User: The target is the oligosaccharide biosynthesis protein Alg14 from Salinicola, possibly a single domain of it.
Target sequence: MRALLVASFGGHLVQLERIAAHLSLGSTVWVTTRPASMDQPHHVITDFNKTTLWRAGRCAVDIQRILRHERCDAAISTGAAPGLLCLALARLGGSYTIWIDSVANVRRLSLSGRLATWLCHETLTQWPEVAASHRRVSYLGSVL
Starting binder, a nanobody: EVQLVESGGGLVQAGGSLRLSCVASGITLDNGALAWYRQPPGNERDWVATIVNRVTFYADSVKGRFTVSRDNAKNTLYLQMNSLEPEDTATYYCWDNKNRIWGQGTLVTVSS

Predicted structure:
């Protein structure tokens, strides 16, 4: 099993690193929006958010190049918008896609999390209350 | 009638191994999220492991010792438990997130 792990710089990346410690995978490839020090293969993609949507096309080109080089069975992301875009493109390429919503969203999904319930195969939360209130959301457990 | 039935629990010496099974009936398990939880005596139900497709997640206390797997052809979720410790003593439950159902539980007792 080879998995693509995608996160924006900052809190999303910190959360995904902590979650990865609970994973049992054959190999991993990391994708971030800024350079990071990692022992595993690592790529950097163009960052964007709702105020810089014009950058999404460049991000998509970056992602497509990575997906062609890295044959992954699964893709996992904690956010943000670049992460969601990566999962959408990875799903089109045949990968199984998993969104893990931010621990900051204690009572309801983030906007990206709500979109992930439609765009990804599985949407996970670390909060039982969020999982209980959304049929398309699974409880991952309290890993953080 | 939709139900999950766990089996394979029992008494085992510390350092031993057990394999739990969770068989689904009335539903077909797919690649969605399935999990194992455990309830130690007098305590709340704790998360143990989750499997989504072929991706597995483990609580810190069991990582490296427990392995979750599924066989969709047999409609069964498994938990292989190795290097068991007295702290692993609990009733173990399977959980199907899609159908929001719990199994009945199987008791595991680890003696020192």
């Amino acid at each position: 099993m080879r998995a693509l792990l995608v996160a924006s710089f900052g809190g999303h990346l910190v959360q995904l690193e902590r979650i990865a410690a609970h994973l049992s995978l054959g190999s991993t490839v990391w994708v971030t929006t800024r350079p990071a020090s990692m022992d595993q293969p690592h790529h950097v993609i163009t960052d964007f958010n709702k105020t810089t949507l014009w950058r999404a096309g460049r991000c998509a080109v970056d992602i497509q190049r990575i997906l062609r080089h890295e044959r992954c069975d699964a893709a996992i992301s904690t956010g943000a918008a670049p992460g969601l875009l990566c999962l959408a493109l990875a799903r089109l390429g045949g990968s199984y896609t998993i969104w893990i919503d931010s621990v900051a969203n204690v009572r309801r999904l983030s906007l990206s999390g709500r979109l992930a319930t439609w765009l990804c195969h599985e949407t996970l939360t670390q909060w039982p209350e969020v999982a209980a209130s959304h049929r398309r959301v699974s409880y991952l457990g309290s890993v953080l | 009638e939709v139900q999950l039935v766990e089996s394979g629990g029992g008494l085992v010496q510390a350092g031993g191994s057990l394999r739990l099974s969770c068989v689904a009936s009335g539903i077909t398990l797919d690649n969605g999220a399935l999990a194992w939880y455990r309830q130690p005596p007098g305590n709340e139900r704790d998360w143990v492991a989750t499997i989504v497709n072929r991706v597995t997640f483990y609580a810190d206390s069991v990582k490296g010792r427990f392995t979750v797997s599924r066989d969709n052809a047999k409609n069964t979720l498994y938990l292989q438990m190795n290097s068991l410790e007295p702290e692993d003593t609990a009733t173990y439950y399977c959980w199907d997130n899609k159908n929001r159902i719990w199994g009945q539980g199987t008791l595991v007792t680890v003696s020192s």
The structures are computed, and every binding verdict comes from scoring those predicted interfaces, not from a measurement; each chain is numbered sequentially. The first variant is N53→H. What does residue 53 do, and what happens?

Model: N53 sits in CDR2 of the nanobody, where its side chain rests against the target's Y96. With N53→H, computed binding stays about level, so the starting design remains the current lead. H53 still lies against Y96. One polar side chain replaces another and keeps the same neighbour, which probably explains the small effect.

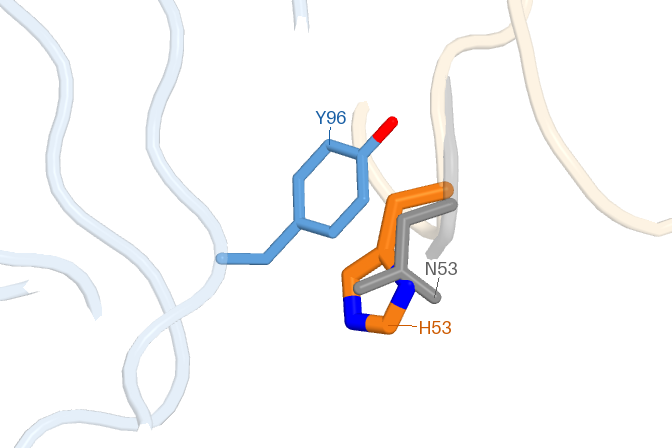
Close-up of N53→H beside the target's Y96, with the old side chain in gray, the new one in orange and the target in blue. The close-ups each come from a single predicted structure, whose polar contacts are dashed; the discussion ignores those that don't recur across predictions.

User: Now three mutations go into the starting design together: N53→H again, F57→W and R100→K. What do the old residues touch?

Model: N53 meets Y96 as before. F57, also in CDR2, sits among the target's I19, L23, I100, L124 and L140. R100, in CDR3, hydrogen-bonds through its side chain to the backbone of A131, H134 and V137. The triple variant is predicted to bind more tightly and becomes the current lead. H53 now reaches D73 as well as Y96. W57 covers L23, L124, L140 and V143, and its side chain adds a hydrogen bond to the backbone of L140. K100 keeps only the bond to V137 and lies against R135. Tryptophan can offer both a broad aromatic surface and a polar N–H, a plausible source of the gain. Still, the three mutations arrive together, and all that is known separately is that N53→H alone changes little.

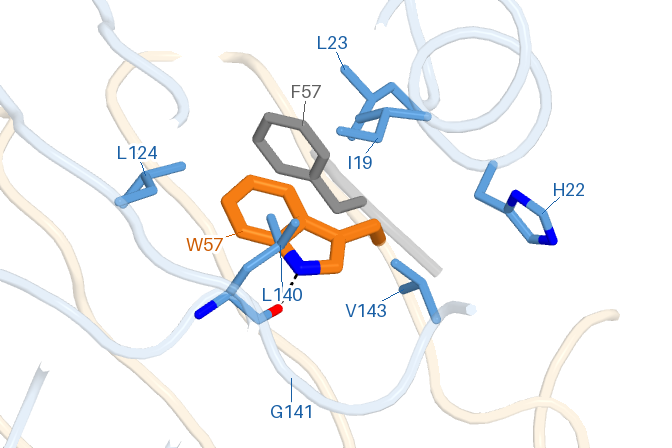
Close-up of F57→W among the target's I19, H22, L23, L124, L140, G141 and V143.

User: Next is T56→S on the current lead. Does the methyl group of that threonine matter?

Model: T56, in CDR2, pairs with the target's S24 twice: backbone to backbone, and through its side-chain hydroxyl. The mutation is expected to leave affinity about unchanged, and the lead stays as it is. S56 retains both hydrogen bonds. Serine has the same hydroxyl without the methyl, so the shared polar group seems to be what counts here.

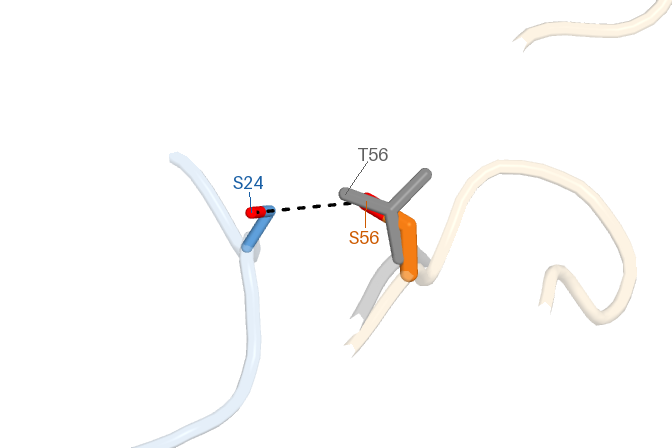
Close-up of T56→S facing the target's S24.

User: The next variant is N97→L, in CDR3. What would be given up, and what might a greasy side chain find?

Model: N97 uses its side chain to hydrogen-bond to the backbone of V137 and to S138, and it also lies against S138. N97→L is predicted to weaken binding greatly, so it is not carried forward. L97 touches S138 and Y139 but makes neither hydrogen bond. Leucine has no polar group to replace them, and that loss is the likeliest reason for the drop.

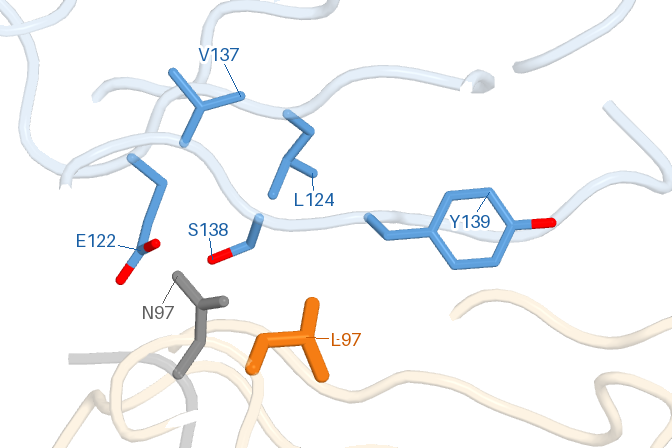
Close-up of N97→L near the target's E122, L124, V137, S138 and Y139.

User: Position 97 changes again, this time to a charged residue, N97→K, together with W57→F. How does the pair do?

Model: On the current lead, W57 covers L23, L124, L140 and V143 and hydrogen-bonds to the backbone of L140, while N97 bonds to V137 and S138. The double variant is predicted to destabilize the complex badly, and the lead is kept. F57 settles among I19, L23, I100, L124 and L140, without the hydrogen bond. K97 forms a salt bridge with the target's E122 and still touches S138. The new charge pair apparently does not make up for the polar contacts lost at the two positions, though this variant cannot say which mutation costs more.

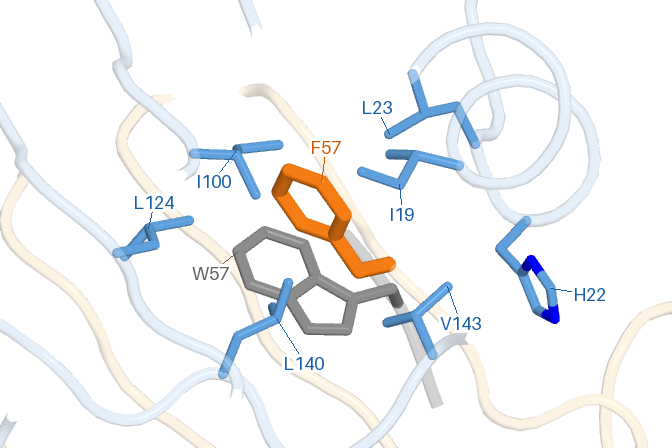
Close-up of W57→F among the target's I19, H22, L23, I100, L124, L140 and V143.

User: What about two arginines at once, N31→R in CDR1 and H53→R in CDR2?

Model: Both old residues sit by the target's Y96. N31 bonds to it through its own backbone and rests on its side chain, while H53 touches Y96 and D73. With both arginines in place, computed binding goes down sharply, and the lead does not change. The model cannot place either arginine reliably, so there are no new contacts to interpret. Two long, positively charged side chains added to the same small area may simply be hard to accommodate, but that is a tentative reading.

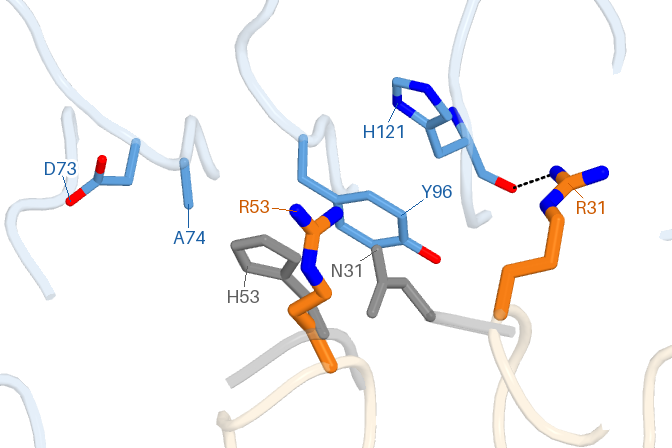
Close-up of N31→R and H53→R near the target's D73, A74, Y96 and H121.

User: T50→F puts a large ring where there was a small side chain. Is there anything for it to hold?

Model: T50, in CDR2, does little more than graze the target's L140. The phenylalanine is expected to reduce affinity, and the variant is set aside. F50 does find hydrophobic neighbours, L124 and L140. Around it, however, W57 moves onto I19 and H22, H53 loses D73, and T56 loses its side-chain hydrogen bond to S24. The likely problem is bulk: the ring gains contacts of its own while disturbing those nearby.

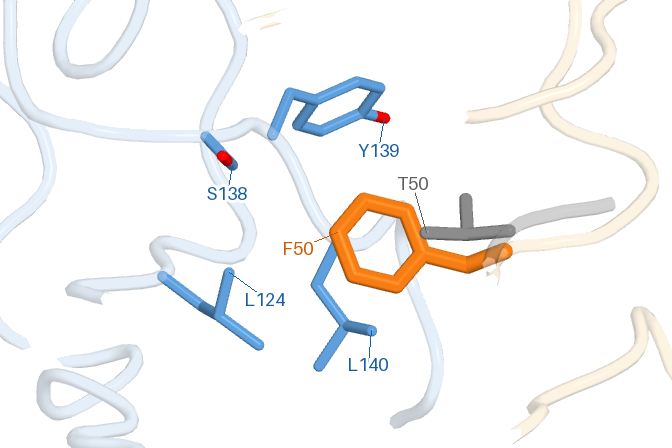
Close-up of T50→F against the target's L124, S138, Y139 and L140.

User: Back to position 53, with H53→L. Does this spot need a polar side chain?

Model: H53 touches the target's D73 and Y96. Swapping it for leucine is predicted to make no real difference to binding, so the current lead stands. L53 remains on Y96 and exchanges D73 for M1. Elsewhere, W47 picks up L140 while N97 loses its bond to V137. Contact with Y96 can evidently come from a polar or a hydrophobic side chain, which may be why the swap is neutral.

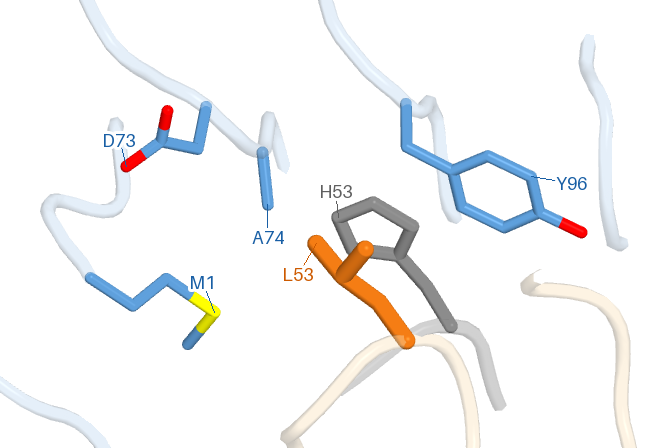
Close-up of H53→L near the target's M1, D73, A74 and Y96.

User: The next variant is A33→K. The target's E122 is close by, so could a salt bridge form?

Model: A33, in CDR1, reaches E122 only through a backbone hydrogen bond. The salt bridge does form, yet the variant is predicted to bind more weakly and is not kept. K33 pairs with E122, bonds to S138 and lies along L140. Meanwhile N31 comes off Y96, and N97 loses its bond to V137. A plausible inference is that placing a long charged chain here costs more than the new ion pair returns.

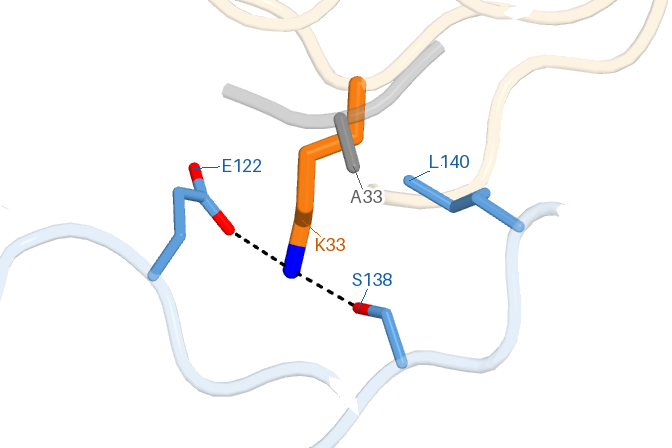
Close-up of A33→K near the target's E122, S138 and L140.

User: Now a triple variant: H53→N, W57→F and N97→D. What is at stake?

Model: H53 contacts D73 and Y96; W57 covers L23, L124, L140 and V143 and bonds to the backbone of L140; N97 bonds to the backbone of V137 and to S138. Together the mutations are predicted to weaken binding, and the lead is unchanged. N53 keeps Y96 alone. F57 spreads over I19, L23, I100, L124 and L140 but lacks the hydrogen bond, and D97 holds S138 but not V137. Losing those two polar links to the target's backbone is a reasonable explanation, with no way to divide the blame.

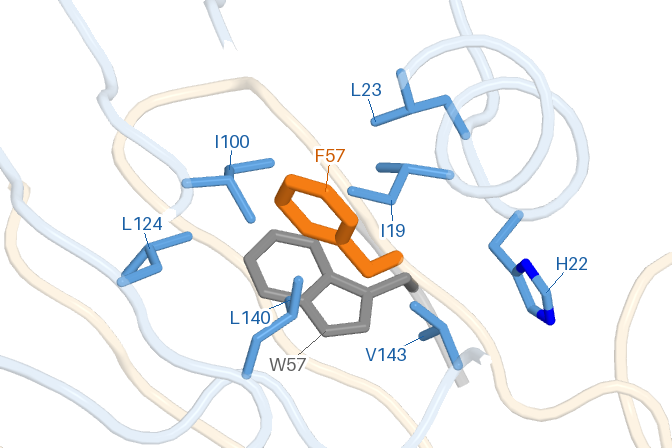
Close-up of W57→F, from the triple variant, among the target's I19, H22, L23, I100, L124, L140 and V143.

User: A33→W tests the largest aromatic side chain at position 33. Does it fit?

Model: The alanine it replaces offers E122 a backbone hydrogen bond and little else. For tryptophan, the modelled result is a large loss of binding, and the current lead remains. W33 touches L124, S138, Y139 and L140, but the hydrogen bond to E122 is gone, W47 leaves G141, and W57 leaves L124. The side chain is probably too big for the space, pushing aside neighbours that were already useful.

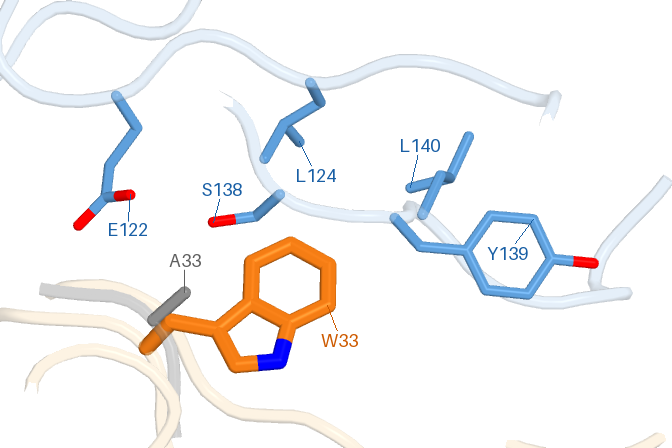
Close-up of A33→W near the target's E122, L124, S138, Y139 and L140.

User: N97→Q keeps the amide and lengthens the side chain by one carbon. Is that enough to matter?

Model: N97 bonds to the backbone of V137 and to S138, and touches S138 as well. The glutamine is predicted to strengthen binding, and this variant becomes the current lead. Its listed contacts do not explain why: in this model Q97 only rests against S138. Glutamine does retain the amide's ability to hydrogen-bond, with a longer reach, so a better fit is possible but not shown.

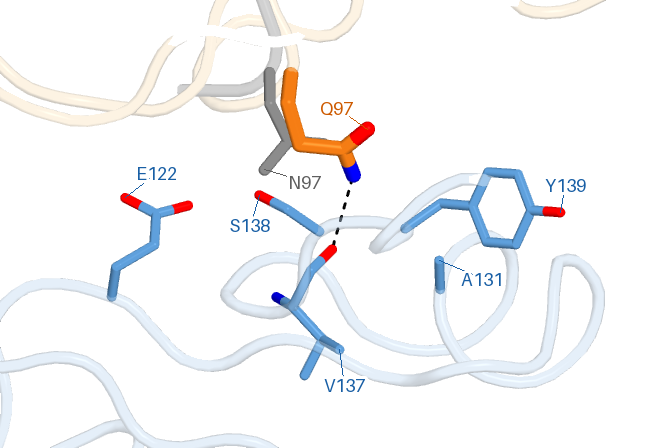
Close-up of N97→Q near the target's E122, A131, V137, S138 and Y139.

User: On that new lead, T50→V comes together with Q97→I. What do two hydrophobic side chains do?

Model: T50 only brushes L140, and Q97 lies on S138. The pair is expected to reduce affinity severely, so neither mutation is carried forward. V50 touches L140, I97 touches S138 and Y139, and the whole nanobody shifts on the target. In the shifted pose V52 loses Y96 and H53 loses D73. Isoleucine cannot offer the hydrogen bonds of an amide, which may contribute, but the two mutations are not separated.

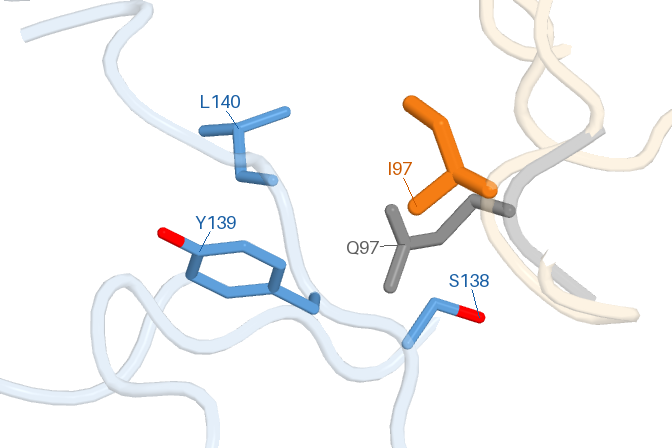
Close-up of Q97→I near the target's S138, Y139 and L140, with the old binder laid onto the new pose.

User: Position 33 returns with A33→F, joined by its neighbour L34→S. What do these two residues do beforehand?

Model: A33 has its backbone hydrogen bond to E122; L34 has no steady contact with the target. This double variant is predicted to stabilize the complex and takes over as the current lead. F33 lies against L124 and S138, giving up the bond to E122, while S34 still has no steady target contact. K100 also gains a hydrogen bond to the backbone of R135. An aromatic ring smaller than tryptophan may fill this spot without crowding it, but the share owed to L34→S is unknown.

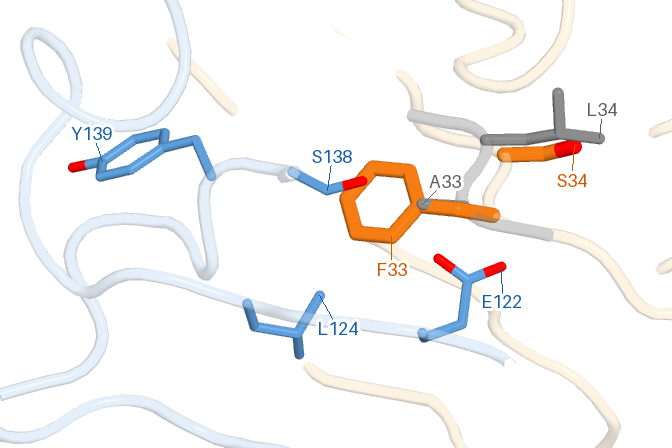
Close-up of A33→F and L34→S near the target's E122, L124, S138 and Y139.

User: On this lead, three mutations are combined: H53→N, W57→F and Q97→D. How does the interface respond?

Model: H53 touches D73 and Y96. W57 covers L23, L124 and L140 and bonds to the backbone of L140. Q97 bonds to the backbone of V137 and rests on S138. The triple variant is predicted to bind far more weakly, and the lead holds. N53 keeps only Y96, F57 touches L23, I100 and L140, and D97 bonds to S138 alone. N31 also loses Y96. The side-chain bonds to the backbone of L140 and V137 both disappear, a likely but shared cause.

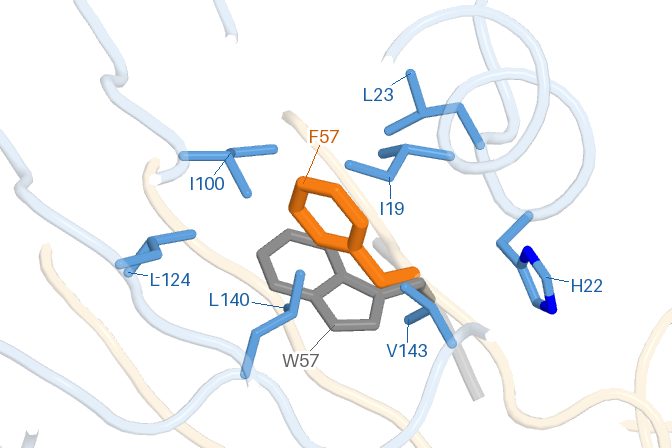
Close-up of W57→F, from this second triple variant, among the target's I19, H22, L23, I100, L124, L140 and V143.

User: Next, N31→L on its own. Is the asparagine side chain needed?

Model: N31 uses its backbone to hydrogen-bond to Y96, and its side chain lies on the same tyrosine. Computed binding is essentially unchanged by leucine, so the lead is not replaced. L31 makes both contacts too. Because the hydrogen bond comes from the backbone, it can survive the change of side chain, which fits the neutral result.

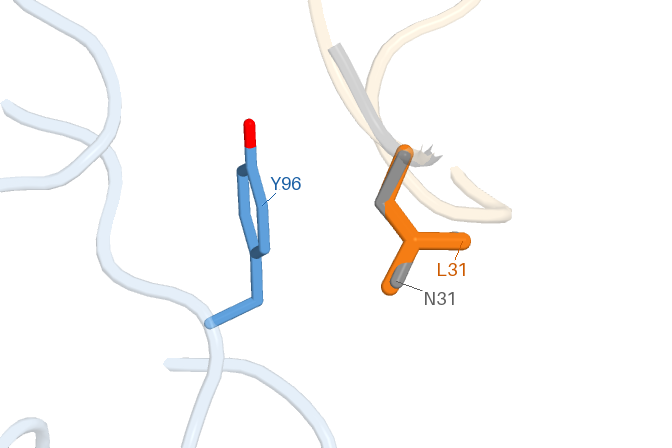
Close-up of N31→L beside the target's Y96.

User: V55→I adds a single carbon in CDR2. What surrounds it?

Model: V55 sits against the target's M1, L23 and L25, all hydrophobic. The mutation is expected to enhance affinity, and the variant becomes the current lead. I55 is listed against M1 and L25 only, so the number of neighbours does not explain the gain. The slightly larger hydrophobic side chain may fill this greasy spot better.

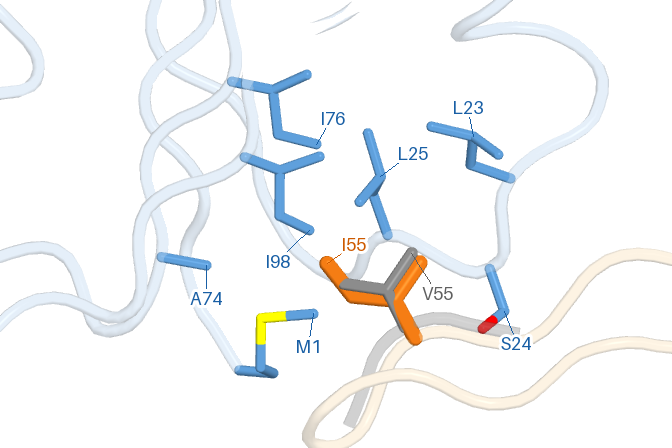
Close-up of V55→I near the target's M1, L23, S24, L25, A74, I76 and I98.

User: Finally, I55→V and Q97→N are made together. What does the pair do to the lead?

Model: I55 touches M1 and L25; Q97 bonds to the backbone of V137 and rests on S138. With both changed, the complex is predicted to be much less stable, and the lead survives. V55 meets L23 and L25, while N97 bonds to S138 but not V137. K100 picks up a bond to V137 instead. The smaller hydrophobic side chain and the shorter amide could both contribute; this variant cannot rank them.

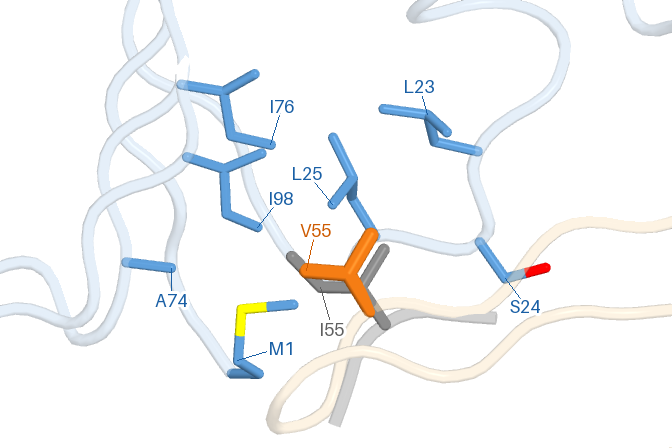
Close-up of I55→V near the target's M1, L23, S24, L25, A74, I76 and I98.

User: Which design is best overall?

Model: It is the one carrying V55→I, along with N53→H, F57→W, R100→K, N97→Q, A33→F and L34→S. It is predicted to bind far more tightly than the starting nanobody.
Final design: EVQLVESGGGLVQAGGSLRLSCVASGITLDNGFSAWYRQPPGNERDWVATIVHRITWYADSVKGRFTVSRDNAKNTLYLQMNSLEPEDTATYYCWDQKNKIWGQGTLVTVSS

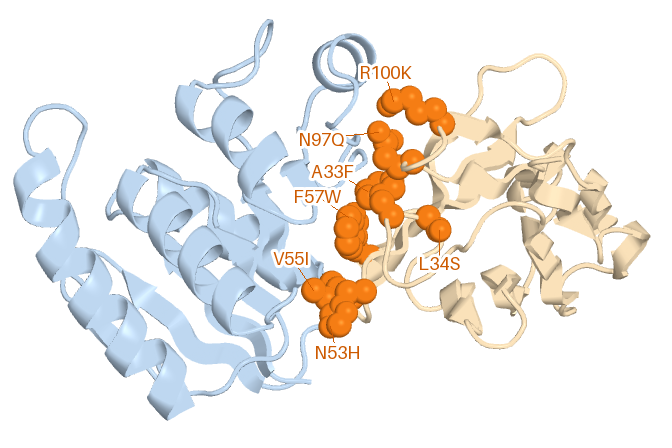
The whole final complex, with the target in pale blue, the binder in pale orange and the side chains that differ from the start as orange spheres.

User: What, then, does this target want from a binder?

Model: The predictions favor a hydrophobic core with well-placed polar contacts around it. In the binder, position 57 faces the target's L23, L124 and L140, and tryptophan looks best there, covering them while bonding to the backbone of L140. The evidence is indirect, since W57 arrived with other mutations and every return to phenylalanine was also combined. Position 55 favors isoleucine against M1 and L25.

Position 97 favors an uncharged amide near V137 and S138, with glutamine ahead of asparagine. Leucine alone is predicted to be very costly there, and lysine, aspartate and isoleucine appear only in losing combinations. Position 33 accepts phenylalanine, at least alongside S34, whereas lysine and tryptophan each lower predicted binding. Position 50 is best left small: phenylalanine hurts, and valine fails in company with Q97→I.

Some positions are forgiving. At 56, threonine and serine both keep the hydroxyl that meets S24. At 31, asparagine and leucine score alike beside Y96, as do histidine and leucine at 53, but arginine at both places together is predicted to be very harmful. K100 is part of the best design, though its own effect is never isolated.

The broader lesson is that an added contact, even a salt bridge with E122, is not a gain in itself. The predictions favor side chains that fit their space and leave neighbouring contacts intact.